User: The target is an HNH domain-containing protein from metagenomes: MKRTLINKKSKRPIKKLKAEAWRLFSLFIRMRDCLRTTGSVEYGECITCNNTLPFEELQAGHFIPGRHNTNLFSEKGVHAQCKRCNLFLGGNQLEYRRQIIKLYGEGYDEVLEEENKIGKKSSVDELEAIIKFLKEKIKLLEI

The starting minibinder is: MATPEERRAAREEYDRVKKESAPAIDAFLADPTNERLYRRATLLIRENVRHRAVLEPEGRPLSDEELDRKVAKRIENMDDMIEESRQ

Predicted starting complex, target first:
Amino acid sequence: MKRTLINKKSKRPIKKLKAEAWRLFSLFIRMRDCLRTTGSVEYGECITCNNTLPFEELQAGHFIPGRHNTNLFSEKGVHAQCKRCNLFLGGNQLEYRRQIIKLYGEGYDEVLEEENKIGKKSSVDELEAIIKFLKEKIKLLEI
Amino acid sequence: MATPEERRAAREEYDRVKKESAPAIDAFLADPTNERLYRRATLLIRENVRHRAVLEPEGRPLSDEELDRKVAKRIENMDDMIEESRQ
């Protein structure tokens, strides 16, 4: 008897898939914001304090925190931040809101708040699609 | 709701605390197992949370219980950073 091939995409590693998706998303966000603010992937501005930092000192920070909500992988809800603003200043929310409005228009801060009220539980298939999508986006930025 | 006087006082303290926090948090990040640096950073984080709560839209002063609860979440983030540095 030959055992059926075990699909490496099995449900058991959903935590690993979510971590990989987040790693790629964070990489994409930091590259995007570095290019937007300095023209180079090597350095970028923290969206909330404007300090220019090397890429490796930037993090992907949520405007509205919540690792279990619709906005976890939101391209407009996540931007490059320094560790001080993101982790120790709670996202620097007063300045972050101003920047969201500046980038996306009046009321977009409220759009993100409303979207975040929706709980979301990603399936393996959804996470794998996100991973594939992010790999393609990153290749486009690497030129 | 915070009064205009409360908001003005909170803005002054918030701005001061932000300036002091930068070097304190940088020092902690450079030496995460140093208890003195950890305590200094957490003190400034607590003051940041306190004053920011007044300055947010429709913000108001926090009770001590509310402040402790919000600070605990920030401390959890710091502890995660320490744990990651050990890997």

Where do they meet?

Advisor: The binder's three helices face a target stretch that includes R84, L87, F88, L89 and L94, and binder D26 forms a salt bridge with R84. All structures and binding effects here are computed, not measured. Each mutant is compared with the working design, the best so far.

User: What do I25K and N77F do together?

Advisor: I25, in helix 1, rests against target R84 and F88, while N77, in helix 3, grazes target L87. The pair is predicted to be deleterious, and no reliable pose emerges. Lysine may be repelled by R84, or phenylalanine may be too bulky.

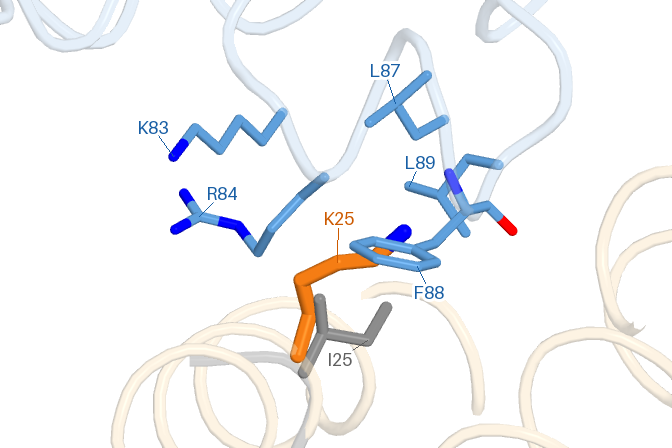
I25K overlaid on the earlier pose near target R84 and F88, with the old side chain gray, the new one orange and target residues blue. Dashes in these pictures mark polar contacts in a single prediction; only those that persist from model to model count as bonds in the text.

User: What about L55F?

Advisor: L55, in helix 2, lies against target L94. This mutant is inferior by the score. Its placement is uncertain, but a rigid ring may fit there less well than leucine.

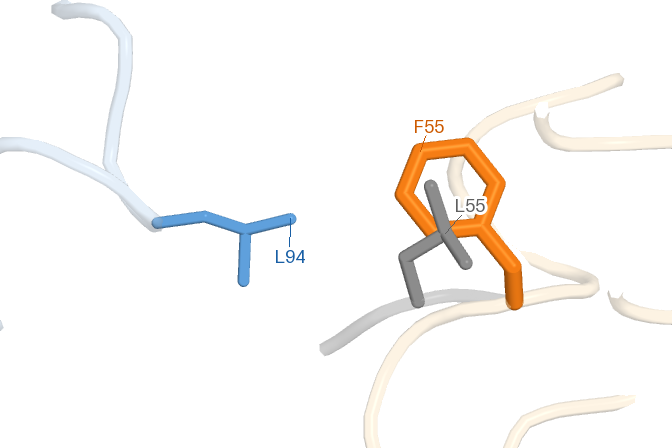
L55F beside target L94.

User: And E56Q?

Advisor: Loop residue E56 also contacts target L94. The change is predicted to be neutral and is not kept. Q56 only brushes L94, and binder Y14 loses its hydrogen bond to target N92, suggesting that bond is dispensable.

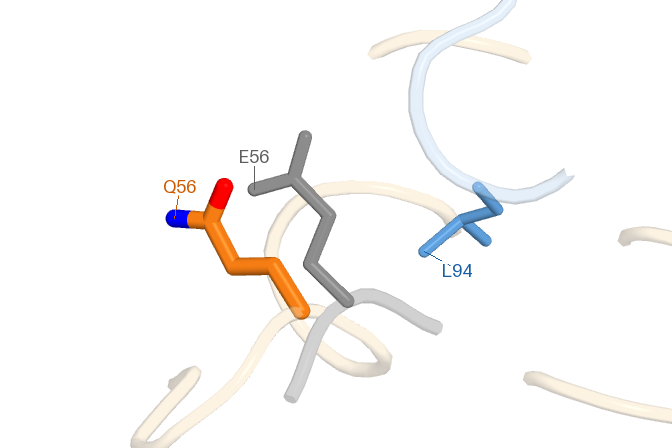
E56Q beside target L94.

User: How does R11L fare?

Advisor: R11, in helix 1, scarcely reaches target L94. Leucine is predicted to destabilize the complex. No dependable pose results, and so marginal a contact does not explain the loss.

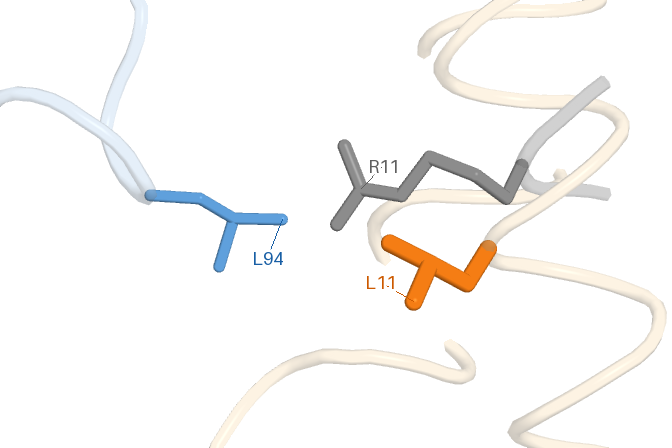
R11L near target L94.

User: What does I25L do?

Advisor: It reshapes the side chain touching target R84 and F88. The modelled interface deteriorates, leaving the pose uncertain. Both residues are hydrophobic, so shape probably matters here.

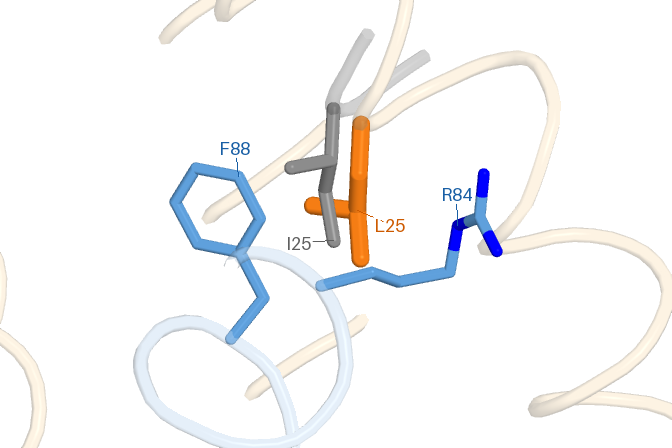
I25L with target R84 and F88.

User: And R52A?

Advisor: R52, in helix 2, hydrogen-bonds to the backbone of target L89 and leans on L94. The mutant is superior by the score and becomes the working design. A52 gives up that bond and hardly meets L94. Perhaps accommodating a long, charged side chain beside these leucines costs more than the bond returns.

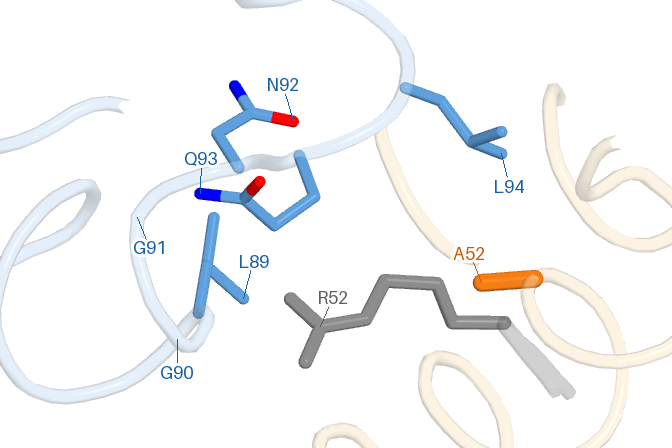
R52A with the target stretch from L89 to L94.

User: What about E56D, R74E and M81L?

Advisor: E56 now skims target L94. In helix 3, R74 contacts target L89 and G90, and M81 contacts F88. This is expected to be a much weaker binder, with no trustworthy pose. The charge reversal at 74 may contribute, but its effect is not isolated.

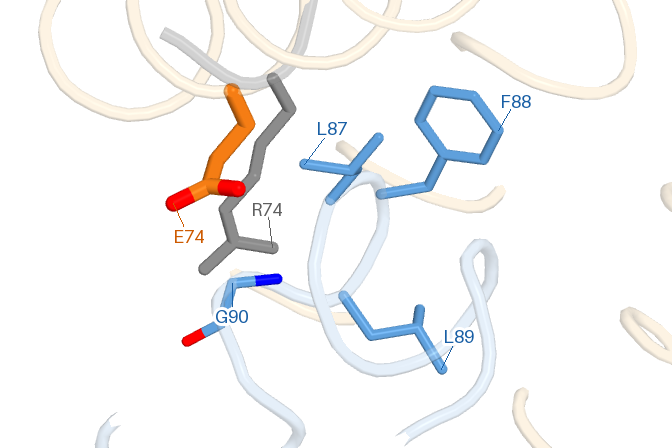
R74E overlaid on the earlier pose near target L89 and G90.

User: And R11D, N77M and M78D?

Advisor: R11 has no steady partner, N77 hydrogen-bonds to the backbone of target L87, and both N77 and M78 touch F88. The combination is predicted to be strongly deleterious. Its geometry is unresolved, though burying aspartate against F88 is a plausible cost.

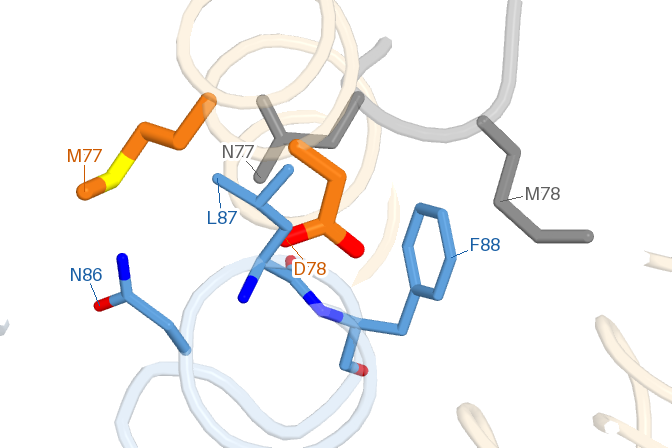
N77M and M78D overlaid on the earlier pose near target L87 and F88.

User: What happens with M81S?

Advisor: M81 sits against target F88. The modelled interface deteriorates sharply, and the binder cannot be placed reliably. Serine probably removes hydrophobic cover that this particular arrangement needs.

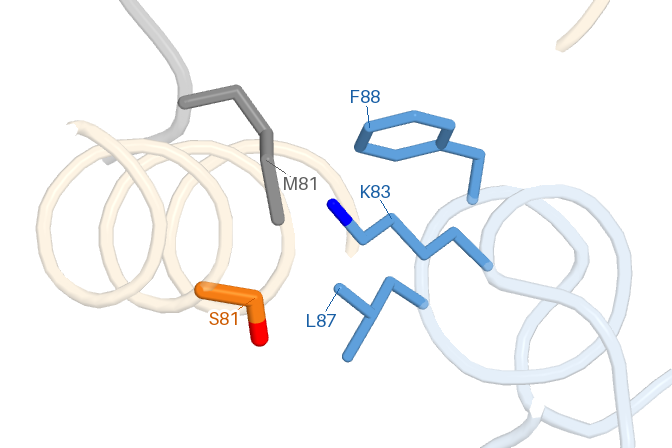
M81S overlaid on the earlier pose near target K83, L87 and F88.

User: And E56M?

Advisor: E56 makes only glancing contact with target L94. The mutant is far inferior by the score and has no settled pose. Losing the charge near target R97 may matter, but glutamine is tolerated in the starting design, so polarity may count for more.

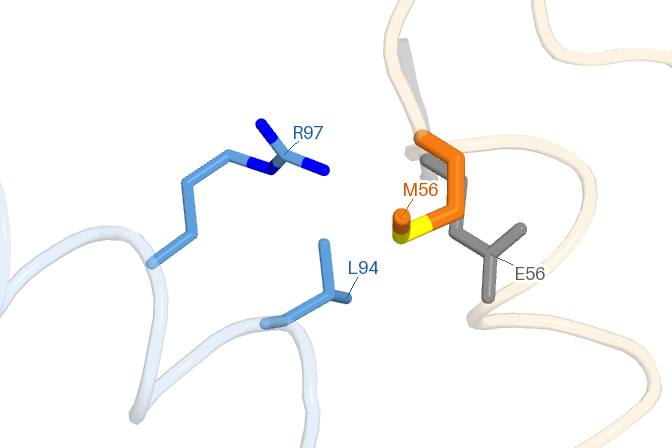
E56M with target L94 and R97.

User: What about K73A together with M81S?

Advisor: K73, in helix 3, has no stable contact, while M81 touches target F88. The pair is predicted to be neutral and is not carried forward. The binder shifts: A73 meets target P65, S81 lies near Q59, and binder A41 and I45 settle against F88. Compared with M81S alone, K73A appears to offset the loss, perhaps by permitting this shift.

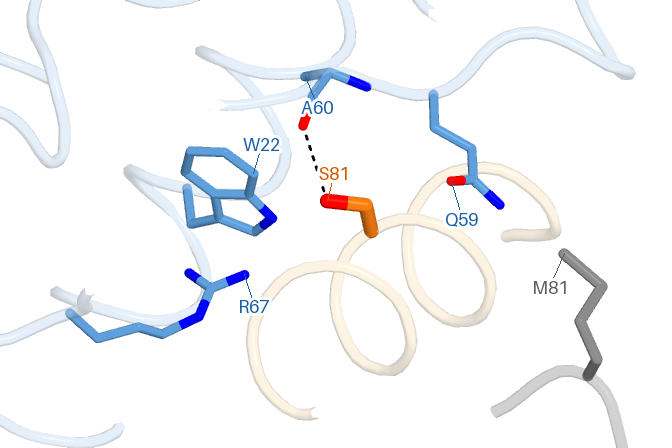
M81S near target W22, Q59, A60 and R67, with the old binder overlaid on the new pose.

User: How do L29Y, P57Q and R74M fare?

Advisor: L29, in helix 1, touches target F88, loop residue P57 touches R97, and R74 touches L89 and G90. Together the changes are predicted to destabilize the complex greatly, leaving no reliable pose. Crowding at F88, a looser loop or the missing arginine could each be responsible.

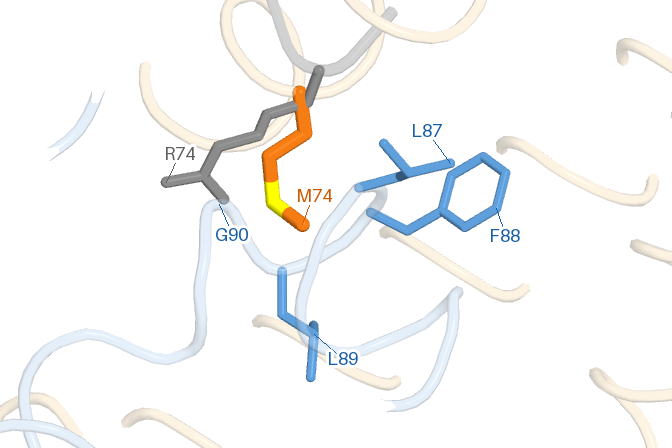
R74M with target L87, F88, L89 and G90.

User: And K18Q, A52V and N77V?

Advisor: K18, in helix 1, grazes target E95, A52 grazes L94, and N77 bonds to the L87 backbone. The modelled interface improves, and all three enter the working design. Q18 hydrogen-bonds to target N92, V52 rests on L94, and V77 contacts L87 and F88 without the backbone bond. Compact valines plausibly suit these nonpolar partners, though no single change can be credited.

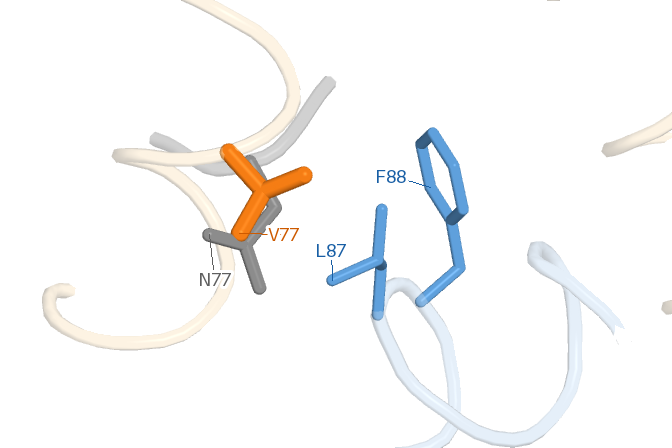
N77V with target L87 and F88.

User: What about I25A with M81S?

Advisor: I25 now contacts target R84, F88 and L89, and M81 contacts K83 and F88. This mutant is expected to be a stronger binder and becomes the working design. The pose shifts, with A25 and binder A41 against F88. S81 hydrogen-bonds to target Q59 and touches L87, while binder N48 bonds to the L89 backbone. The smaller side chains may jointly let the binder reseat, which would explain why serine fares differently here.

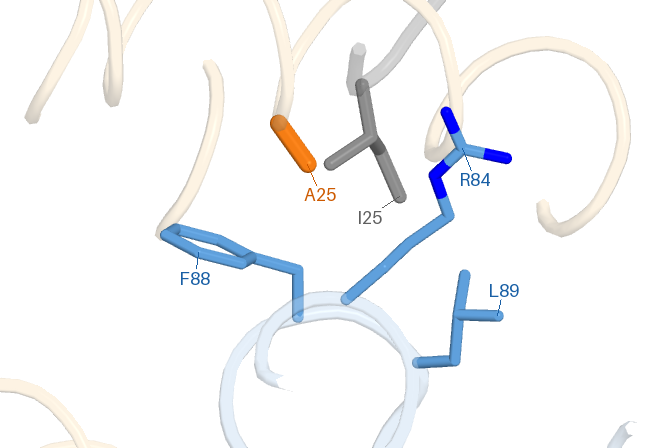
I25A with target R84, F88 and L89.

User: And K73A with R74E?

Advisor: K73 brushes target P65. R74 lies against P65 and G90, hydrogen-bonding to the G90 backbone and to Q93. The pair is predicted to be deleterious. A73 has no steady contact, and E74 hardly reaches G90. Glutamate cannot donate arginine's hydrogen bonds, a likely cause, although K73A may contribute.

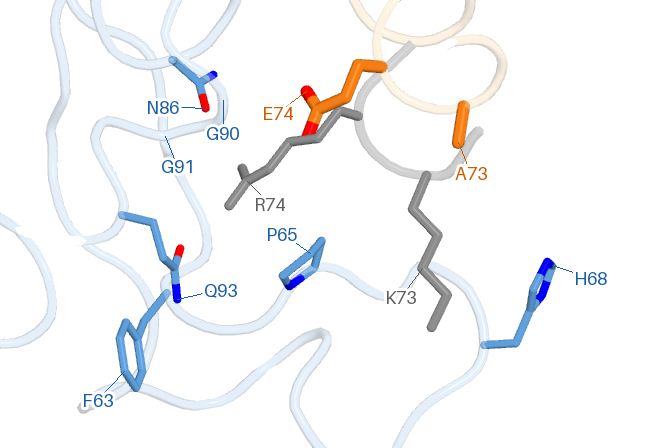
R74E and K73A near target P65, G90 and Q93.

User: What does Q18K do?

Advisor: Q18, having lost its hydrogen bond in the shift, only skims target L89 and N92. Restoring lysine is predicted to be beneficial, and it is kept. K18 touches the same residues just as lightly, while binder E56 gains contact with target L94. The local contacts do not explain the gain.

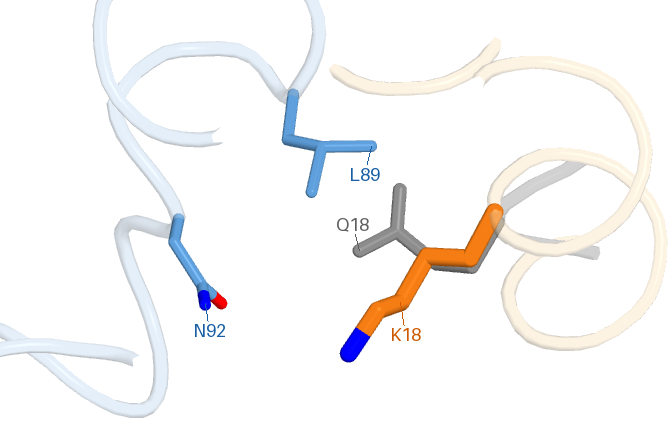
Q18K with target L89 and N92.

User: Which design ranks highest overall?

Advisor: The one carrying I25A, R52V, N77V and M81S, which is far superior to the start by the score and has a confidently modelled interface: MATPEERRAAREEYDRVKKESAPAADAFLADPTNERLYRRATLLIRENVRHVAVLEPEGRPLSDEELDRKVAKRIEVMDDSIEESRQ

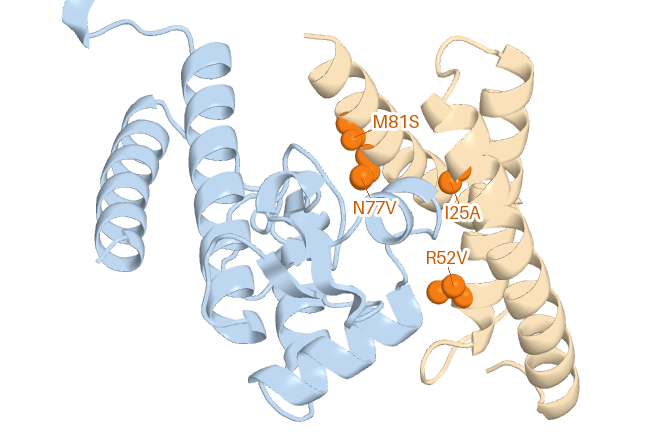
The final complex, with the target pale blue, the binder pale orange and side chains that differ from the start as orange spheres.

User: What does this target want from a binder?

Advisor: The predictions favor a nonpolar cradle for target F88, built from binder A25, F28, L29, A41, I45 and M78, and a second patch for target L94, built from Y14, V52 and L55. Polar contacts surround them: acidic D26 and E56 pair with target R84 and R97, N48 bonds to the L89 backbone, and R74 bonds to the G90 backbone and Q93. Alanine at 25 and serine at 81 are favored as a pair, with the serine reaching target Q59.

They disfavor arginine at 52, leucine at 11 or 25, phenylalanine at 55, methionine at 56 and serine at 81 without a supporting change. Less certainly, because the evidence comes from combined changes, they argue against placing charge in the F88 cradle or replacing R74.